# A minibinder for UPF0102 protein DES52_10310

Target, from Deinococcus: MKGADAEDLALKHLLDEGHELLARNFRVPGGELDLVTRQKGVVVFTEVKHRHATSHGAAAEMLTARKLALLRRTAAFFLHKTFGRDDVPCRFDFVAIQGDVSRGTLLHLENVE

Starting binder: MSKETERRFKRQYRDIEAEAKALEAEVAILKALGLDPEKTEELIEKVENLKGIMETILEVLAAFNQ

Here is the predicted structure of the unmutated complex.
């Protein structure tokens, strides 16, 4: 299963939870955002992680201080490009998918920051 | 990370742990009785996935509470 399949599953989950898709795989030099949605007036930046087996430290690798700084910078760029300002209500979410995407387990962690 | 978010993630962890334990008990019963090996394998896979998700929650808690 490719990372895009896991992102499709995460997006379907977010849409089912009332999110509206704003952007997918938004990229700038040095940064990328997996899913950008809006829910109840809040812009939500969701990072998606898919694992087939338990991997010690995998989520911590994704969420290092350097990685978080890059995510925040990329999110600020998105907000400026999209809304002309970066003081828009927003949050960071994390979606973890464990196992085979077709029958695996999805966990949505809201507001991880 | 806010204390409310931390409490919420810890509750999610405990809910998943309880589900994993319930499924482990069902697996033990199915194995002991020699019943439904296909379902038994599906439940074992689900337990492993739930445990992986539990580890992910702990990693997120550690990363954001440093």
């Amino acid at each position: 299963m490719k990372g895009a399949d896991a992102e499709d599953l995460a997006l379907k989950h977010l849409l089912d939870e009332g999110h509206e898709l704003l952007a997918r795989n938004f990229r700038v030099p040095g940064g990328e955002l997996d899913l950008v949605t809006r829910q109840k007036g809040v812009v939500v930046f969701t990072e998606v992680k898919h694992r087939h087996a338990t991997s010690h430290g995998a989520a911590a690798e994704m969420l290092t201080a350097r990685k978080l700084a890059l995510l925040r910078r990329t999110a600020a760029f998105f907000l400026h490009k999209t809304f002309g300002r970066d003081d828009v209500p927003c949050r960071f979410d994390f979606v973890a998918i464990q196992g085979d995407v077709s029958r695996g387990t999805l966990l949505h962690l809201e507001n991880v920051e | 990370m806010s204390k409310e978010t931390e409490r919420r993630f810890k509750r999610q962890y405990r809910d998943i742990e309880a589900e994993a334990k319930a499924l482990e008990a069902e697996v033990a019963i199915l194995k002991a009785l020699g019943l439904d090996p296909e379902k038994t394998e599906e439940l074992i896979e689900k337990v492993e996935n739930l445990k992986g998700i539990m580890e992910t929650i702990l990693e997120v808690l550690a990363a954001f509470n440093q």

All structures and changes in binding described here are computational predictions, not laboratory measurements.

## Around the target's R103, R51 and T105

Q: Binder E45, in helix 2, forms a salt bridge with target R103. What follows from E to D at position 45?

A: Predicted affinity decreases, and no reliable pose emerges. The shorter acid may struggle to reach the arginine. The starting design remains the incumbent.

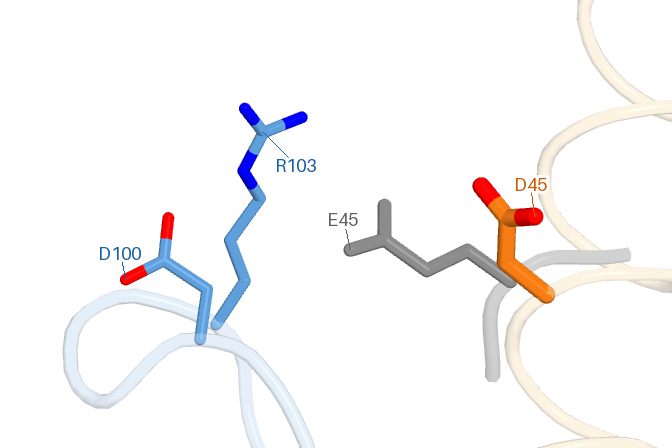
E to D at position 45 near target D100 and R103, with the old side chain gray, the new one orange and target residues blue. Dashes in these pictures mark polar contacts in a single prediction; the text follows the consensus of the predictions, so the two can differ.

Q: Binder E59 pairs with target R51 and rests against target A59. How does E to D at position 59 fare?

A: It is predicted to be neutral and is not kept. The aspartate still touches target A59 but loses the salt bridge, which therefore seems dispensable.

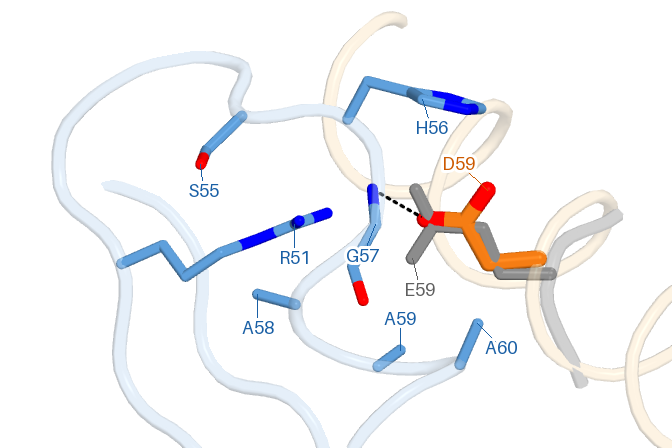
E to D at position 59, with target R51 and residues 55 to 60.

Q: Binder I16 and L50 graze target L107 and T105, respectively. What about I to M at position 16 with L to Q at position 50?

A: The pair is predicted to be deleterious and is dropped. Without a dependable pose, contacts offer no explanation, and this candidate cannot separate the two substitutions.

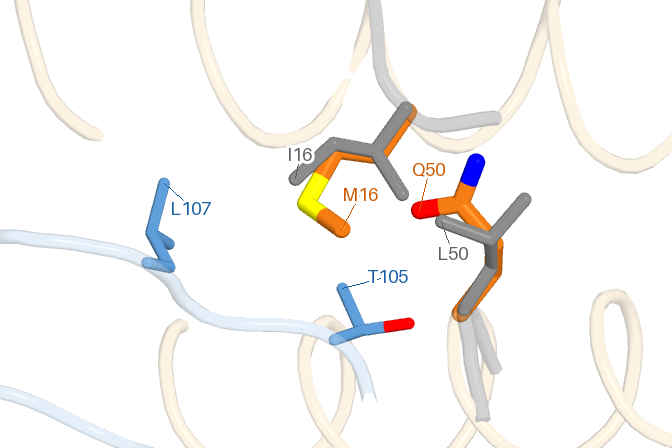
I to M at position 16 and L to Q at position 50, near target T105 and L107.

## The target's C-terminal stretch

Q: Binder T5 brushes target E110 and N111, while binder F64 lies against target L68, V112 and E113. What comes of T to N at position 5 with F to L at position 64?

A: A large predicted gain makes this candidate the incumbent. N5 rests on target N111 and hydrogen-bonds to its backbone, while the binder's L64 touches only V112. The amide may anchor helix 1, or the smaller leucine may fit more easily; neither can be credited alone.

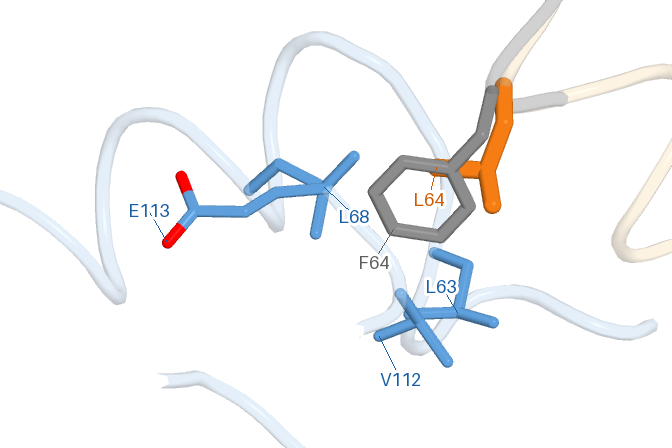
F to L at position 64, with target L63, L68, V112 and E113.

Q: Binder Q12 hydrogen-bonds to the backbone of target H108. What does Q to E at position 12 do?

A: Predicted affinity decreases sharply, so glutamine stays. E12 touches target L107, but the hydrogen bond is gone. A likely reason is that glutamate, unlike glutamine, cannot donate to a backbone carbonyl.

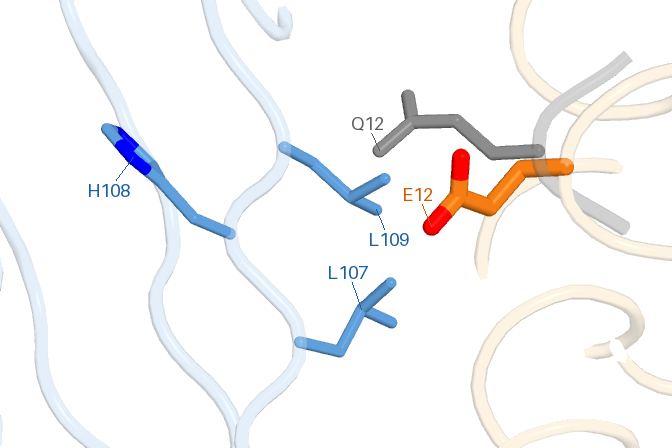
Q to E at position 12, beside target L107, H108 and L109.

Q: Binder S2, just ahead of helix 1, only skims target E113. How does S to W at position 2 compare with the incumbent?

A: It brings a large predicted loss and is discarded. W2 leans on target E113, while binder L64 loses target V112. The bulky ring may disturb how the binder's two ends meet the target's tail.

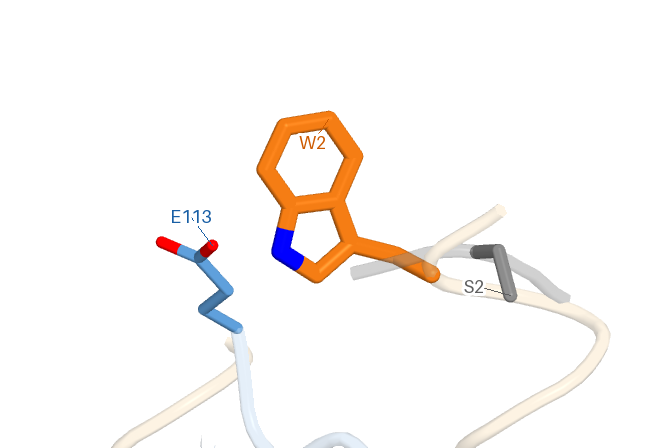
S to W at position 2, next to target E113.

Q: Binder N5 contacts target N111 and bonds to its backbone. What happens with N to Y at position 5?

A: The substitution is predicted to be deleterious, and asparagine stays. Y5 hardly reaches target N111 and E113, although binder R8 picks up a bond to the N111 backbone. A short amide seems better matched to this spacing than a long aromatic.

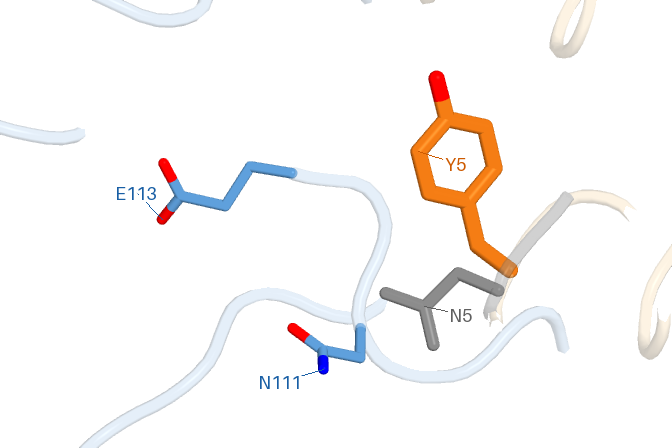
N to Y at position 5, near target N111 and E113.

Q: Binder F9 sits against target L109, E110 and V112. What is the effect of F to Y at position 9?

A: Predicted affinity increases, giving a new incumbent. Y9 stays against target L109 and hydrogen-bonds to the backbone of E110 and N111, while helix 2 gains contacts with target R103, T105 and L107. The hydroxyl probably satisfies exposed backbone groups while the ring preserves nonpolar packing.

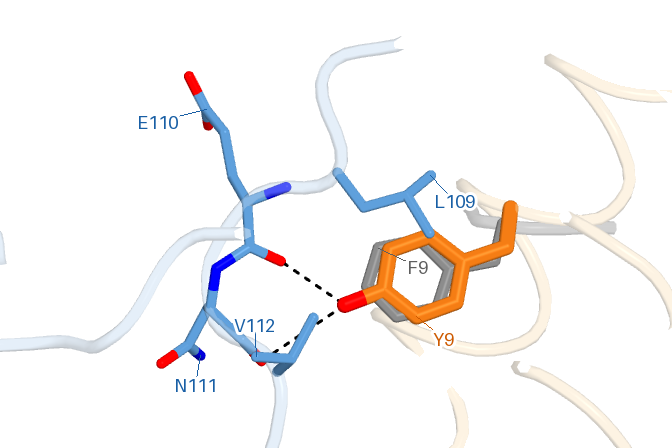
F to Y at position 9, with target residues L109 to V112.

Q: Binder Y9 now combines packing on target L109 with those backbone bonds. What about Y to I at position 9?

A: A large loss is predicted, so tyrosine remains. I9 touches only target V112, and the recently gained helix 2 contacts vanish. New backbone bonds from binder N5 and R8 apparently cannot replace the ring and hydroxyl.

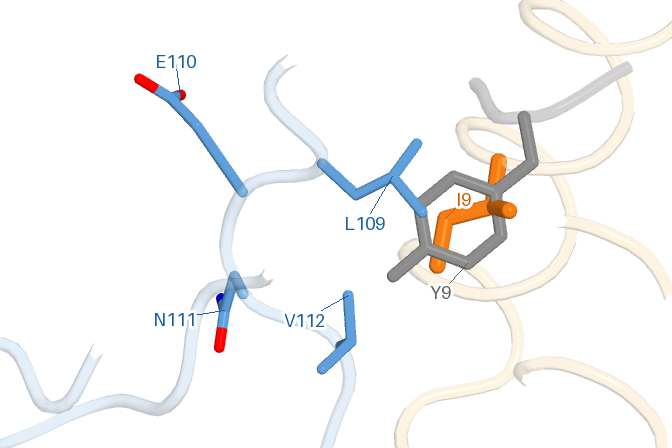
Y to I at position 9, with target residues L109 to V112.

## The target's sheet and the rim of the interface

Q: In the incumbent, binder E59 pairs with target R51 and touches target G57. What does E to Q at position 59 change?

A: Predicted affinity holds level, and the candidate is not adopted. Q59 trades the salt bridge for a hydrogen bond to the backbone of target A59. As with aspartate, the ion pair appears optional.

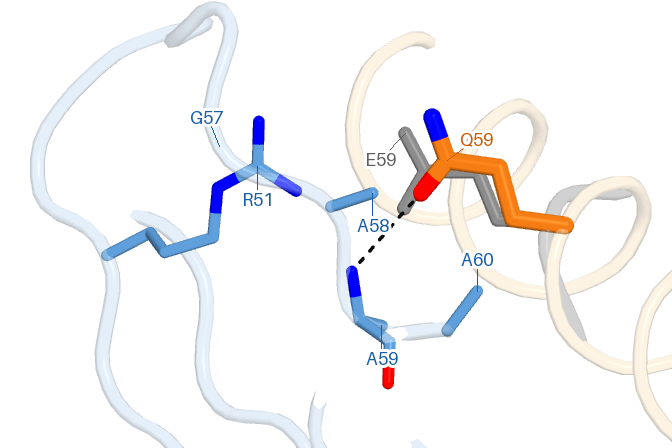
E to Q at position 59, with target R51 and residues 57 to 60.

Q: Binder I53 lies on target Q98 and L107. How does I to L at position 53 fare?

A: It is predicted to be beneficial and joins the incumbent. L53 covers target A96, Q98, T105, L106 and L107, and binder E42 gains a salt bridge with target R103. Branching farther from the backbone probably lets leucine spread across this patch of sheet.

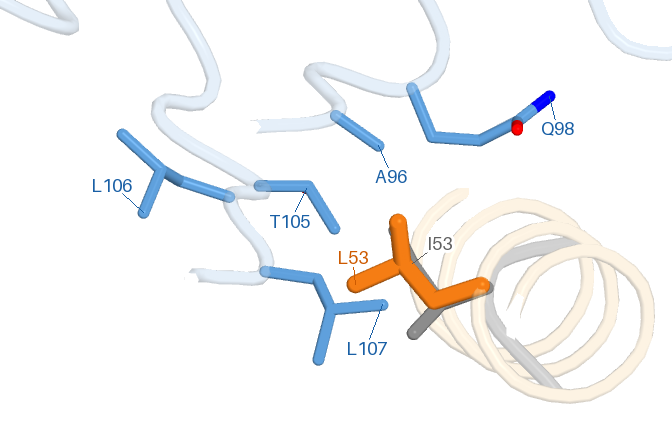
I to L at position 53, over target A96, Q98 and T105 to L107.

Q: Binder S2 has no persistent target contact in this incumbent. What follows from S to E at position 2?

A: The substitution is predicted to be neutral and is left out. E2 makes no lasting contact either, so it presumably faces solvent without intruding as tryptophan may have.

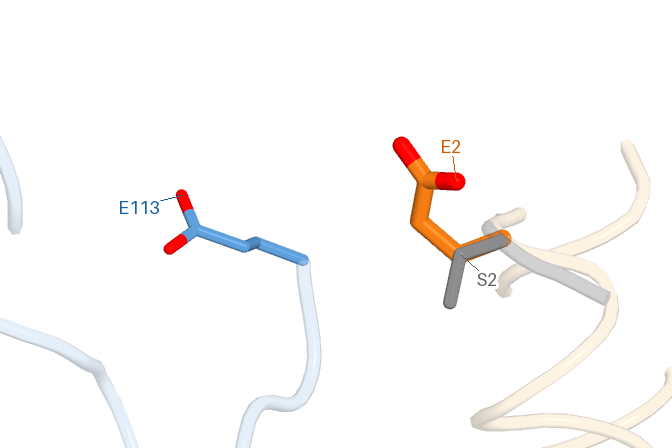
S to E at position 2, with target E113.

Q: Binder T56 hydrogen-bonds to target R51, and binder A63 touches target A60. What comes of T to Q at position 56 with A to L at position 63?

A: Predicted affinity decreases, and neither is kept. Q56 rests on target R51 and bonds to target Q98, while the new leucine meets target L63, T64 and L68. Binder E59 loses its backbone bonds and binder V60 loses target L63, suggesting that the added bulk displaces helix 2.

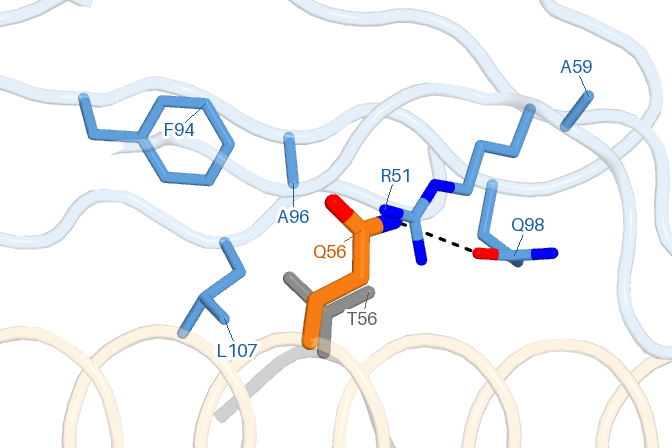
T to Q at position 56, among target R51, A59, F94, A96, Q98 and L107.

Q: Binder L50 still only grazes target T105. What does L to Q at position 50 do alone?

A: Little changes in predicted affinity, and the incumbent stands. Q50 remains equally peripheral, with small contact gains and losses elsewhere that may cancel. This casts suspicion on M16 in the earlier pair, although the background differs.

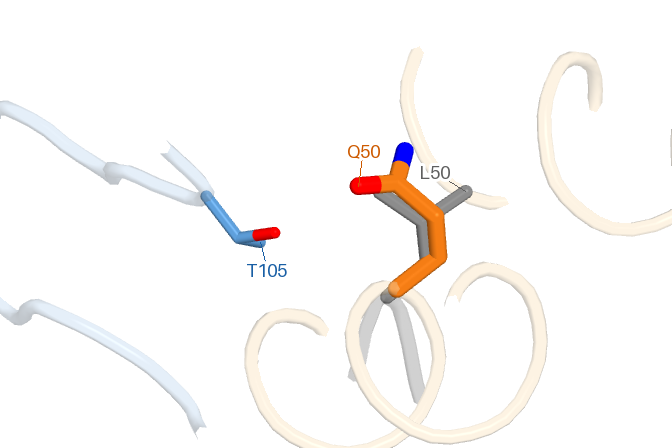
L to Q at position 50, near target T105.

Q: Binder Y9 contacts target L109 and bonds to the neighbouring backbone, while binder T56 bonds to target R51. What about Y to M at position 9 with T to I at position 56?

A: The result is a predicted loss, and both are dropped. M9 touches target L109 and V112, and I56 touches target R51 and A96, but neither forms hydrogen bonds. Removing the two hydroxyls is a plausible cause, with each one's share unknown.

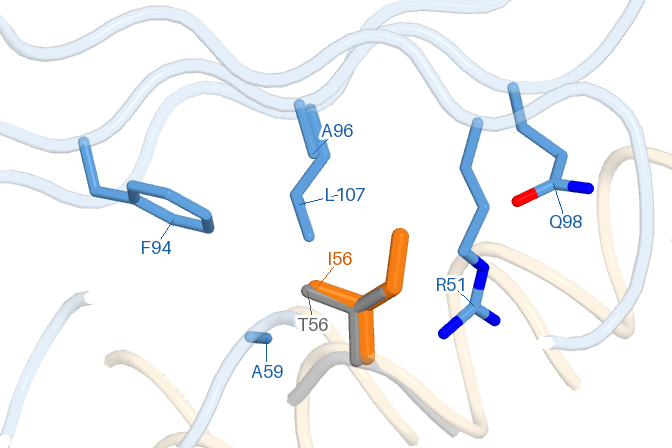
T to I at position 56, among target R51, A59, F94, A96, Q98 and L107.

Q: Binder E59 now bonds to the backbone of target G57 and A59 as well as pairing with R51. How does E to Q at position 59 fare in this setting?

A: Again it is predicted to be neutral, and glutamate stays. Q59 keeps only its packing against target A59, so those polar contacts seem to contribute little overall.

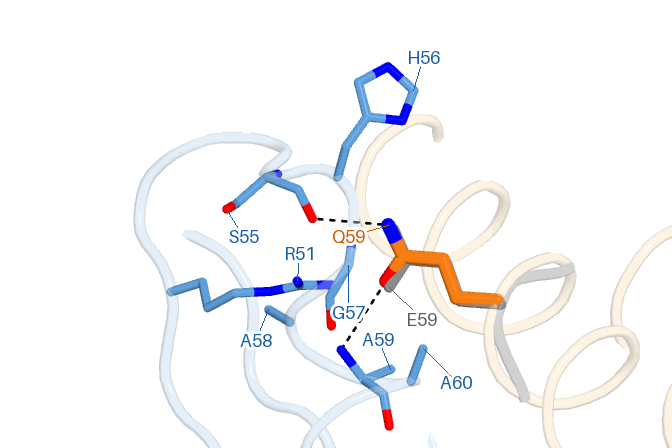
E to Q at position 59, with target R51 and residues 55 to 60.

Q: Binder S2 has no stable contact, and binder V60 sits on target L63, F94 and L109. What results from S to E at position 2 with V to F at position 60?

A: The pair is predicted to be deleterious and is set aside. E2 remains free, while F60 additionally reaches target A59, M62 and V112, and binder L64 loses V112. Since E2 alone is neutral in the predictions, phenylalanine is the likely cause, perhaps by crowding this hydrophobic patch.

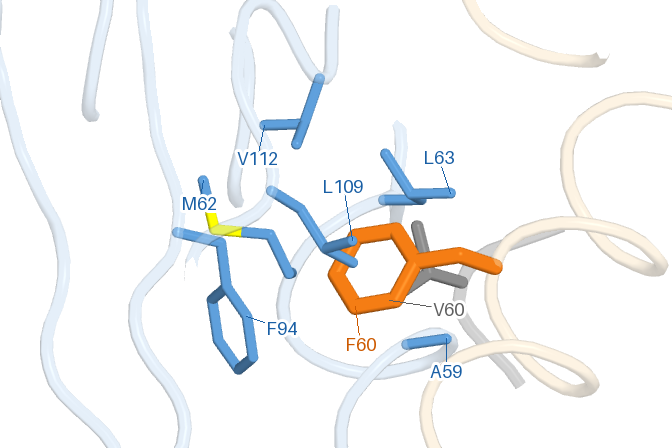
V to F at position 60, among target A59, M62, L63, F94, L109 and V112.

Q: Binder N49 rests against target Q98 and T105. What is the effect of N to D at position 49?

A: Predicted affinity is essentially unchanged, so asparagine stays. D49 keeps both contacts, bonds to target T105 and pairs with target R103, but binder E42 loses its own bridge to R103. One ion pair may simply replace another.

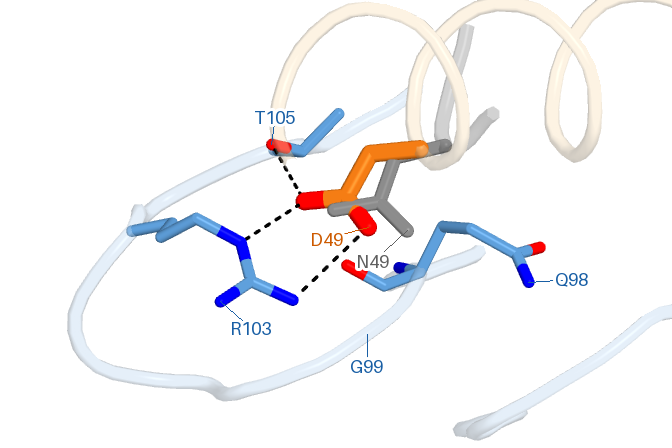
N to D at position 49, near target Q98, G99, R103 and T105.

## The whole interface

The best design overall carries T to N at position 5, F to Y at position 9, I to L at position 53 and F to L at position 64. It has a confidently modelled interface and a large predicted gain over the start.

Final binder: MSKENERRYKRQYRDIEAEAKALEAEVAILKALGLDPEKTEELIEKVENLKGLMETILEVLAALNQ

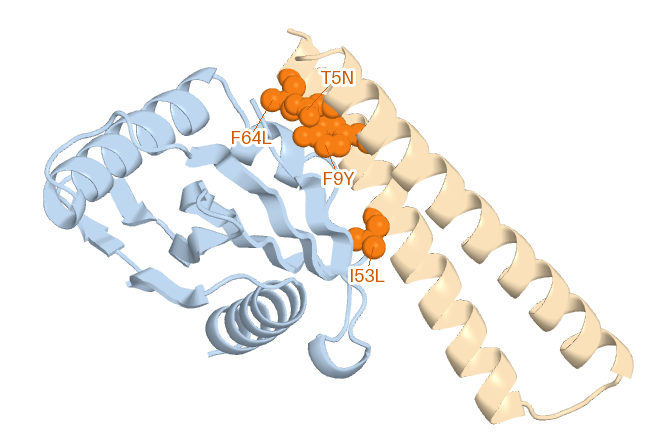
The final complex, with the target pale blue, the binder pale orange and side chains that differ from the start as orange spheres.

On helix 1, the predictions favor side chains that hydrogen-bond to the target's backbone from H108 to N111: asparagine at binder position 5, tyrosine at 9 and glutamine at 12, accompanied by the untested R8.

On helix 2, they favor moderately sized aliphatic residues: leucine at 53 over the target's sheet and valine at 60 against target L63, F94 and L109. Leucine at 64 and threonine at 56 belong to the best design, though neither is varied alone. Glutamate is preferred to aspartate at 45, facing target R103, while binder positions 49, 50 and 59 tolerate the polar replacements tried.

The predictions disfavor bulky aromatics at binder positions 2, 5 and probably 60, an acid at 12, and losing the tyrosine at 9. Extra contacts alone do not ensure a predicted gain.